Client: What is the target, and where does the nanobody sit on it?

Consultant: It is a FeoA family protein from Candidatus Colimorpha enterica. The modelled site spans a partly hydrophobic helix face, neighbouring strands and their loops.

Client: Here is the target: MTRKMSELKPGQSGRVTELHNTGDIRRRLLDLGFTPGSVVRCIGKSPLGDPTAFSVKGTVIAVRRADSEKITVAAEERKDNYR

And the starting nanobody, numbered sequentially: QVQLVESGGGLVQPGGSLRLSCAASGSTSSFNIMGWYRQAPGKQRELVAHIVNAASTLYADSVKGRFTISRDNAKNTVYLQMNSLKPEDTAVYYCNEKALKLGGDFYVSLPGEESWGQGTQVTVSS

Computed backbone of the complex, before any changes:
């Protein structure tokens, strides 16, 4: 079952399945490592609750809900050490 | 960049407490993740706890309920309060900072851009 990346809680991981982002945002997300098959981990939310920090391939990216809700992930229970 | 100096390590009996400090000096980011990692001899370095800015915290399952991470923004210092210490907590504890920089549309910290302290030894032994 897939879910939105925006639905990951701190400490949860998911494997990227699809990106529905478009244009330059899509290109940047792919360049940063949000590619199908990549494992992402939710690190935590900023003080105002958005954006949320995610880790992928050792890179940490703060992604707003408007962008993270357009990325789908498959549930992942594996604990990844992002260092 | 940022230099991190850990302190507060030492030898303590099981069930005891220690408070680790990590003082950050140099330039700092308004969006950062600071945290504590630990490494026991012959084992991989593992996350203990981190704090996103001064808000969202995350703990390793092995330390939940026993350890508390906090941050004093005025002193640019992050603390790890360690209670109910166990022999399994014996390790060198490292402070880490990932300072996210705005790069176009996103705040990002690349793998080579994080800062590490030199480490402080924590030994829990009866």
């Amino acid at each position: 079952m897939t879910r939105k990346m925006s639905e990951l809680k701190p400490g949860q991981s998911g494997r990227v399945t699809e990106l529905h982002n478009t244009g330059d945002i899509r290109r940047r997300l792919l360049d940063l490592g949000f590619t199908p098959g990549s494992v992402v981990r939710c690190i935590g939310k900023s003080p105002l609750g958005d954006p949320t920090a995610f880790s992928v391939k050792g890179t940490v990216i703060a992604v707003r809900r408007a962008d993270s809700e357009k990325i789908t992930v498959a549930a992942e229970e594996r604990k990844d050490n992002y260092r | 960049q940022v230099q991190l100096v850990e302190s507060g390590g030492g030898l303590v009996q099981p069930g005891g407490s220690l408070r680790l400090s990590c003082a950050a000096s140099g330039s700092t980011s308004s969006f950062n993740i600071m945290g504590w990692y630990r490494q026991a001899p012959g084992k991989q370095r593992e996350l203990v706890a981190h704090i996103v800015n001064a808000a969202s915290t995350l703990y390793a399952d092995s330390v939940k309920g026993r350890f508390t991470i906090s941050r004093d923004n005025a002193k640019n210092t992050v603390y790890l309060q360690m209670n109910s210490l166990k022999p399994e907590d014996t390790a060198v504890y490292y402070c880490n900072e990932k300072a996210l920089k705005l790069g176009g549309d996103f705040y990002v910290s690349l793998p080579g851009e994080e800062s590490w302290g030199q480490g402080t030894q924590v030994t829990v032994s009866s």

Consultant: The structures and effects I describe are computed by a structural model, plausible but unmeasured. Each step changes the nanobody and is compared with the best design so far.

Client: Would the L102R, Y107W, V108I variant bind more weakly or more strongly than the start?

Consultant: More strongly, the model predicts, so all three stay. In CDR3, W107 keeps tyrosine's backbone hydrogen bonding with target A62, and its larger ring adds contact with P51, A62 and R64. I108 retains target L32 but loses I61, while R102 sits near the like-charged target R64. Tryptophan plausibly helps, but isn't isolated.

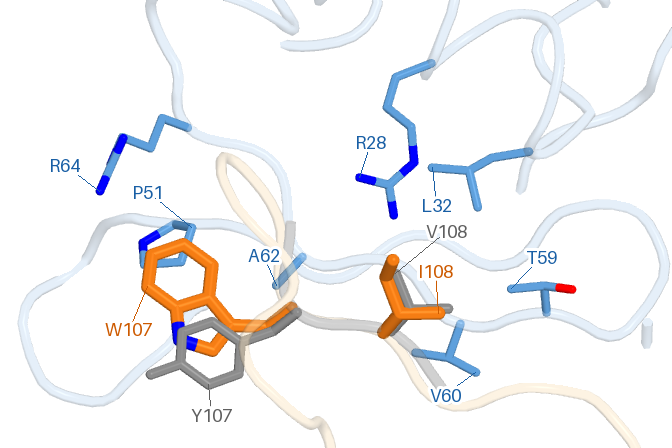
Y107W and V108I near target L32, P51, A62 and R64, with old side chains gray, new ones orange and target residues blue. The close-ups each come from a single predicted structure, whose polar contacts are dashed; a bond that most other predictions lack is treated as absent in the text.

Client: What is your verdict on W107E, S109V and P111Y?

Consultant: Very unfavourable; predicted binding drops sharply, with no reliable pose. The original residues line target G58 to A62, and glutamate gives up the ring against P51, but the cause is uncertain.

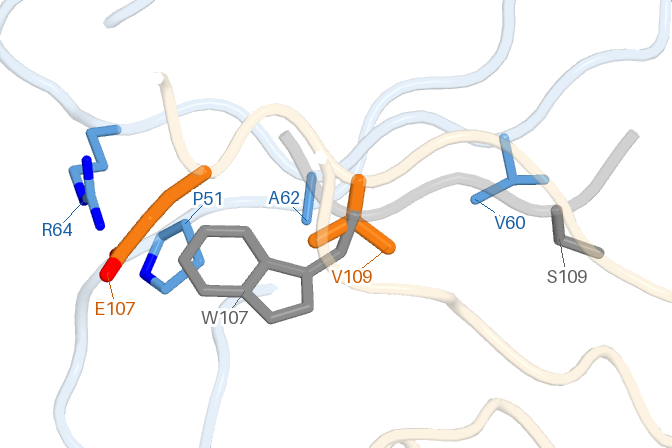
W107E and S109V laid onto the earlier pose, near target P51, V60, A62 and R64.

Client: With F31Q, N53H, L58F and D105P, would it hold more firmly?

Consultant: No, less firmly in the prediction. F58 and P105 keep their partners, and H53 adds target S46. However, Q31 in CDR1 loses phenylalanine's contacts with target S46, P51 and A62, suggesting that this pocket prefers a ring.

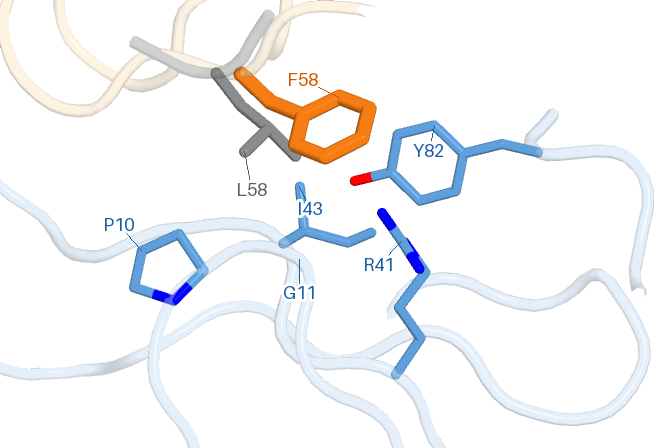
L58F near target P10, G11 and I43.

Client: Is I108M expected to increase affinity?

Consultant: No, a large decrease is expected. Methionine reaches target I61 as well as L32, but binder F106 loses target V63, and W107 loses side-chain contact with P51 and A62. A longer, unbranched chain may unsettle its neighbours.

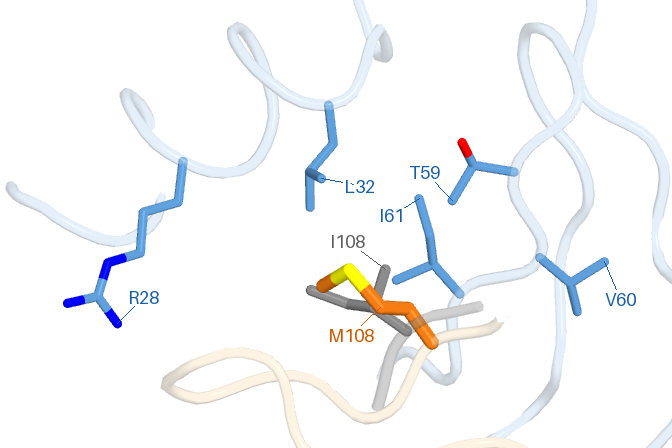
I108M near target L32 and I61.

Client: Do F31N, I108V and L110N improve or worsen binding?

Consultant: They greatly worsen predicted binding. V108 regains target I61 and N110 still only grazes target T59, but N31 leaves the pocket by target P51 and A62. Losing that ring is again a suspect.

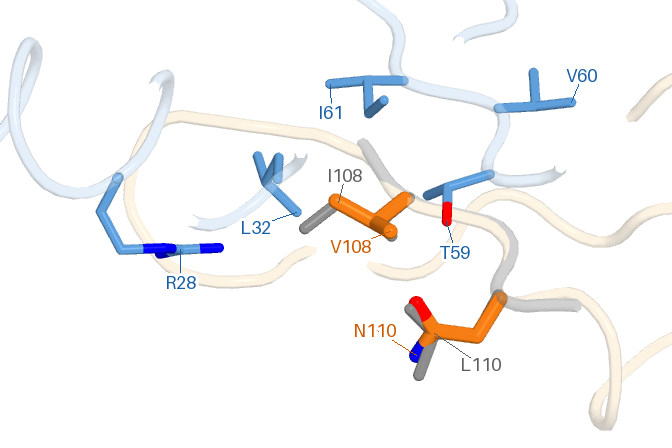
I108V and L110N near target L32, T59 and I61.

Client: Can I108N be regarded as beneficial?

Consultant: No, it is predicted to be highly detrimental. Asparagine touches target I61 instead of L32, and binder L100 and P111 also lose contacts. A polar amide probably suits this hydrophobic patch poorly.

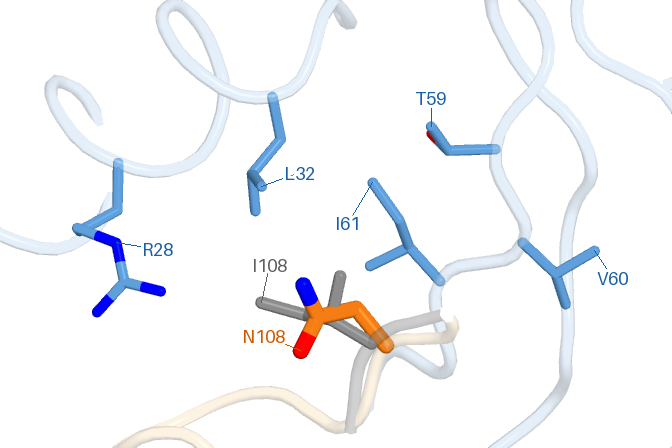
I108N near target L32 and I61.

Client: Would V52T bind more weakly or more strongly?

Consultant: More strongly in the model, and it is kept. This CDR2 valine rested against target G44; threonine only brushes I43 and K45, while binder F31 gains target A53. A hydroxyl may suit the nearby backbone, though no hydrogen bond appears here.

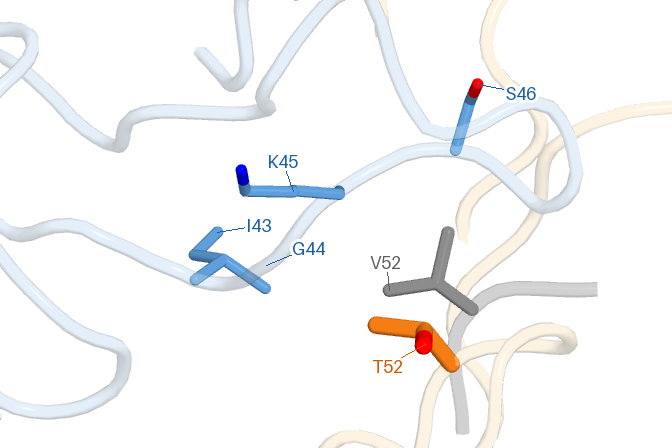
V52T near target I43, G44 and K45.

Client: How would you judge G112E?

Consultant: Favourable; predicted binding rises, so it carries forward. Neither residue makes lasting contact with the target. Binder D105 gains a salt bridge to target R28, so the benefit may be indirect.

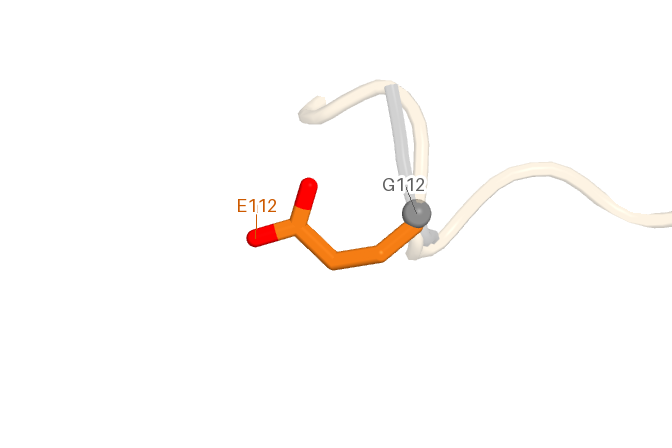
G112E, with no target residue close enough to draw.

Client: Would S56R, L58P and G103D give a firmer hold?

Consultant: No, a looser one is predicted. D103 pairs with target R28 as binder D105 lets go of it. In CDR2, R56 loses serine's light contacts around target G44, and P58 loses leucine's with G11 and Y82, which may outweigh T52's new hydrogen bond to the target's K45 backbone.

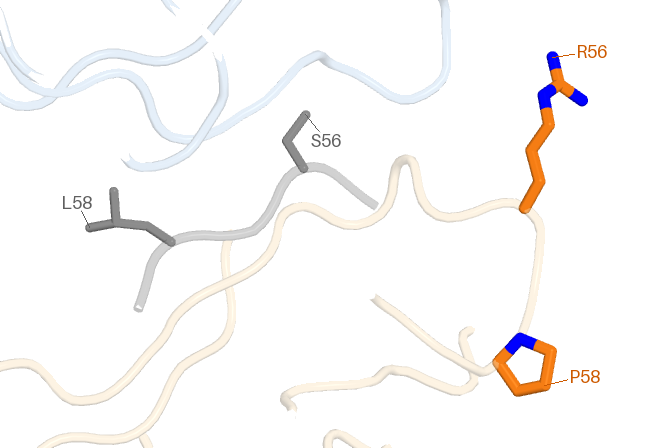
L58P and S56R, with the old binder laid onto the new pose and no target residue close enough to draw.

Client: Should Y59F, L100V and P111M raise affinity?

Consultant: No, a steep fall is expected, and the pose is unresolved. Binder Y59 had no stable contact, whereas L100 lay against target V60 and P111 against G58 and T59. Reshaping those contacts could be responsible.

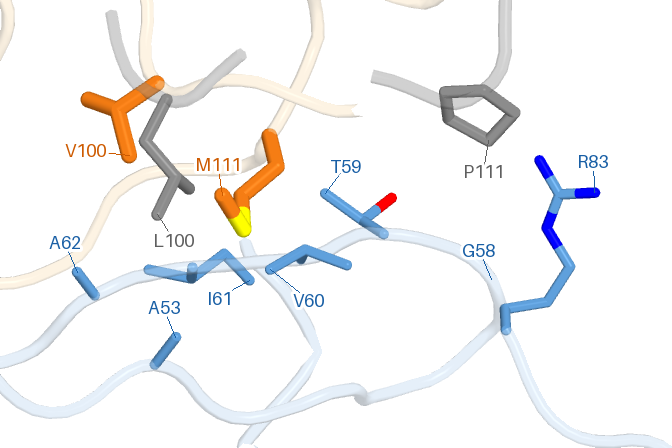
P111M and L100V laid onto the earlier pose, near target G58, T59 and V60.

Client: Is binding better or worse with F31Y, D105T and L110T?

Consultant: Worse, by prediction. Y31 adds hydrogen bonds to the target backbone at G44, S46 and A53, and position 110 still just skims target T59. T105 keeps target I25 but loses the R28 salt bridge. That loss, or the cost of burying tyrosine's hydroxyl, could explain it.

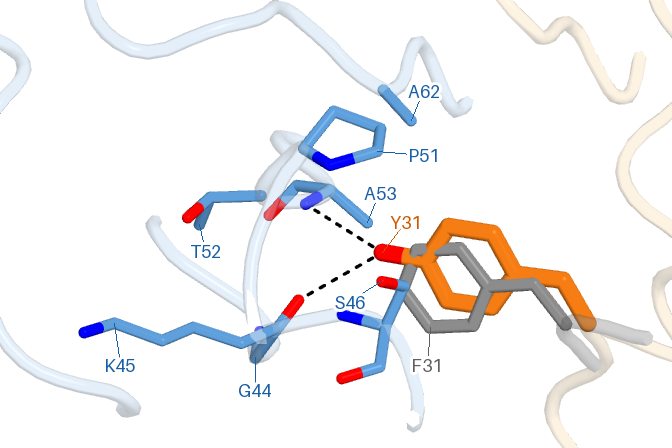
F31Y near target G44, S46 and A53.

Client: Are H50L, A54W, K98E and D105L beneficial?

Consultant: No, they look severely detrimental in the model, which finds no dependable pose. The old residues touched target I43, P47, V60 and I25 respectively, with D105 also bridging to R28. Added bulk and altered charges cannot be separated here.

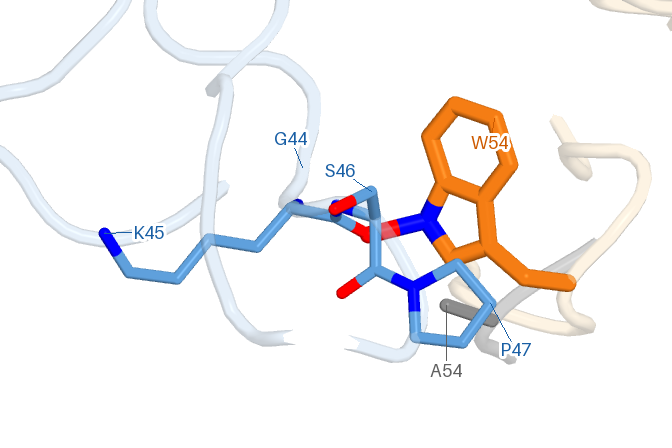
A54W near target S46 and P47.

Client: Would A54P, A55D, L58V and G103D bind more weakly or more strongly?

Consultant: More strongly, the prediction says, and all four are kept. D103 takes over the salt bridge to target R28, V58 touches target P10 and G11, and binder H50 gains a hydrogen bond to target R41. P54 loses target P47, and D55 makes no contact. G103D also appeared in a losing variant, so its surroundings probably matter.

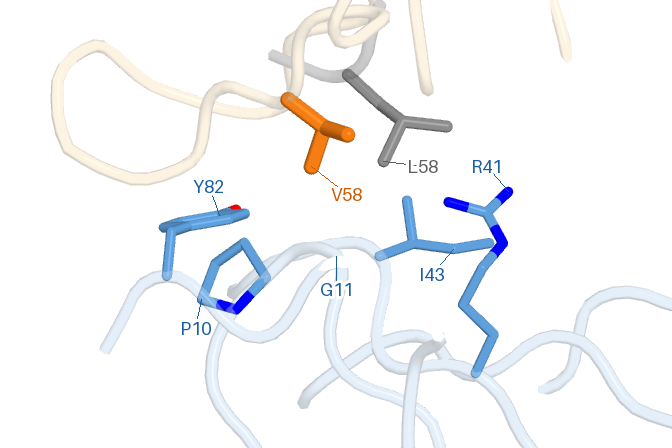
L58V near target P10, G11 and R41.

Client: What verdict do S56R, D103E, I108L and S109I get?

Consultant: Strongly unfavourable for predicted binding, with no trustworthy pose. S56 was hydrogen-bonded to the target's K45 backbone, where arginine may be too bulky. The other changes could disturb CDR3 around target R28 and V60.

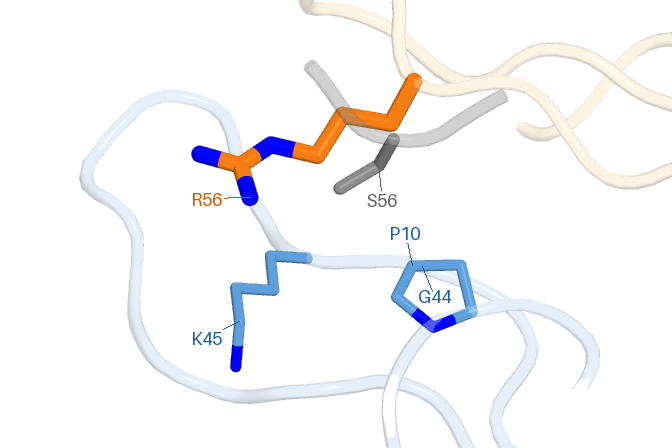
S56R near target P10, G44 and K45.

Client: Would S109L hold on more firmly?

Consultant: No, about as firmly in the model, so serine stays. Leucine preserves the backbone pairing with target V60 and adds contacts there and at T59, while binder I33 and L100 lose some. The backbone seems to matter more than the side chain.

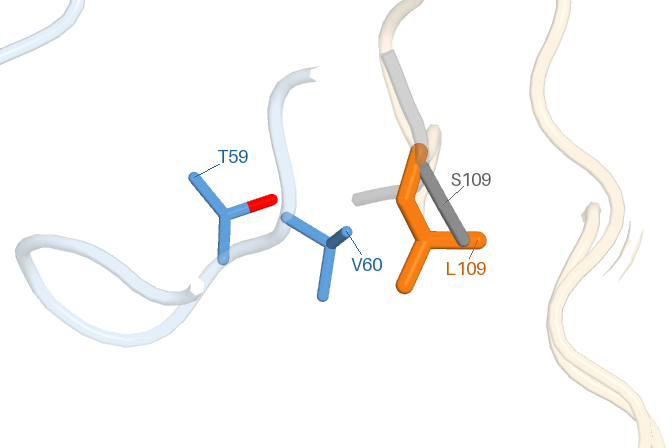
S109L near target T59 and V60.

Client: Is higher affinity expected from F31Y, S56D, W107Y and I108L?

Consultant: No, a decrease is expected. Y31 again bonds to the target backbone, D56 keeps the bond to target K45, and L108 meets target L32 and I61. But Y107 loses tryptophan's side-chain contacts with target P51, A62 and R64, a plausible cost.

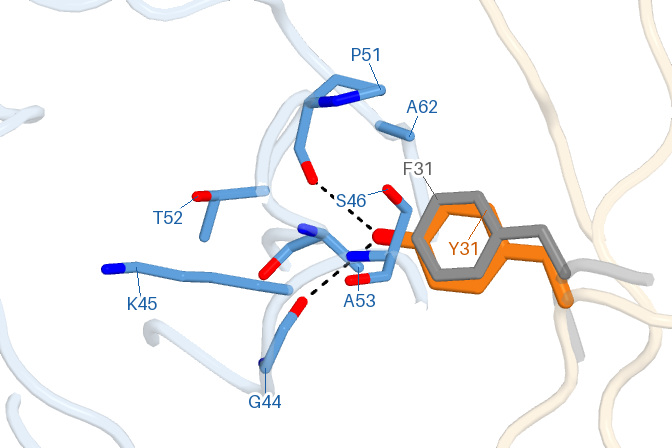
F31Y near target G44, S46, P51 and A53.

Client: Do F31W, H50P, S56T and D105E help or harm binding?

Consultant: They harm predicted binding greatly. W31 still occupies its pocket, but P50 loses target R41 and I43, T56 loses G44 and K45, and E105 loses R64. With binder T52 also detaching, I suspect a disrupted CDR2.

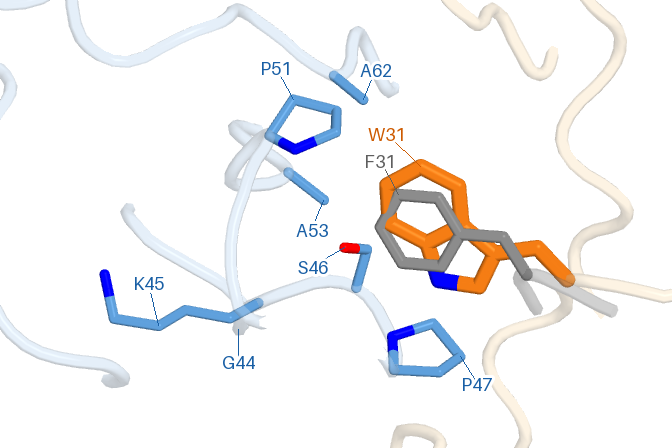
F31W near target S46, P47, P51 and A62.

Client: Can K98W, F106I, W107I and L110N be counted as beneficial?

Consultant: No, the model finds them very detrimental. I106 keeps target R28 and L32 but loses I25, L29, I61 and V63, while I107 loses P51 and R64. W98 trades target V60 for R83, and N110 loses a faint contact. Isoleucine probably cannot fill the space either ring occupied.

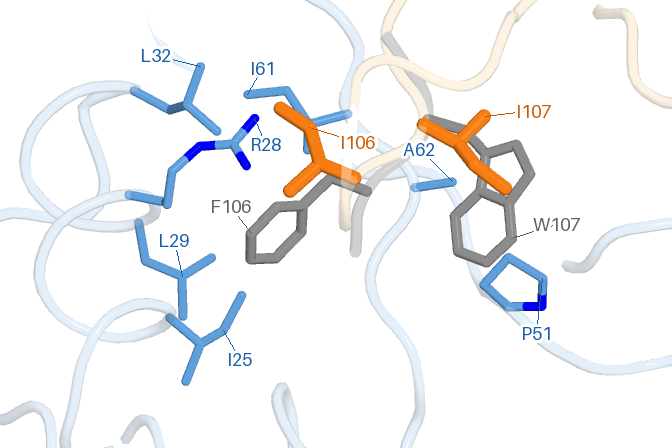
F106I and W107I near target I25, L29, L32, P51 and A62.

Client: Would D105E bind more weakly or more strongly?

Consultant: Probably neither; the predictions are roughly equal, so aspartate stays. Glutamate keeps target I25 but loses the salt bridge and hydrogen bond to R64, suggesting that those are dispensable.

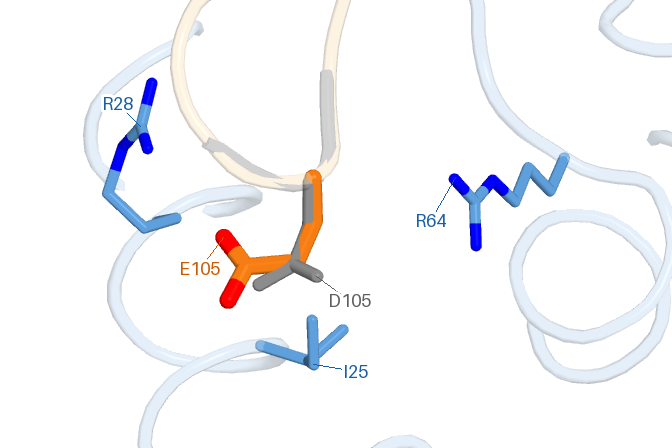
D105E near target I25, R28 and R64.

Client: Which design is best overall?

Consultant: The one carrying V52T, A54P, A55D, L58V, L102R, G103D, Y107W, V108I and G112E. It is predicted to bind far better than the start, with a confidently modelled interface.

Its sequence is: QVQLVESGGGLVQPGGSLRLSCAASGSTSSFNIMGWYRQAPGKQRELVAHITNPDSTVYADSVKGRFTISRDNAKNTVYLQMNSLKPEDTAVYYCNEKALKRDGDFWISLPEEESWGQGTQVTVSS

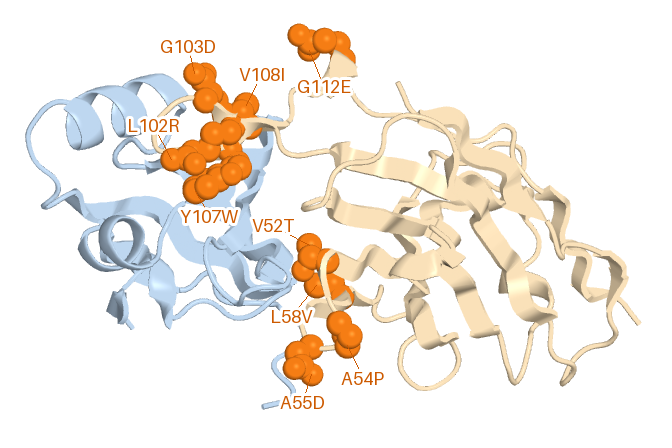
The final complex, with the target pale blue, the binder pale orange and side chains that differ from the start as orange spheres.

Client: What does this target want from a binder?

Consultant: The predictions favor aromatic anchors: F106 among target I25, L29, L32 and I61, W107 across P51, A62 and R64, and F31 by P47, P51 and A62. Binder positions 107 and 109 pair their backbones with target A62 and V60. Small polar T52 and S56 suit the target's K45 backbone, H50 meets target R41 and I43, and an aspartate complements target R28.

They favor isoleucine at 108, where methionine and asparagine each cost heavily, while S109L and D105E are tolerated. They disfavor removing the rings, proline at 50 or 58, and arginine at 56, although that evidence comes from combined substitutions.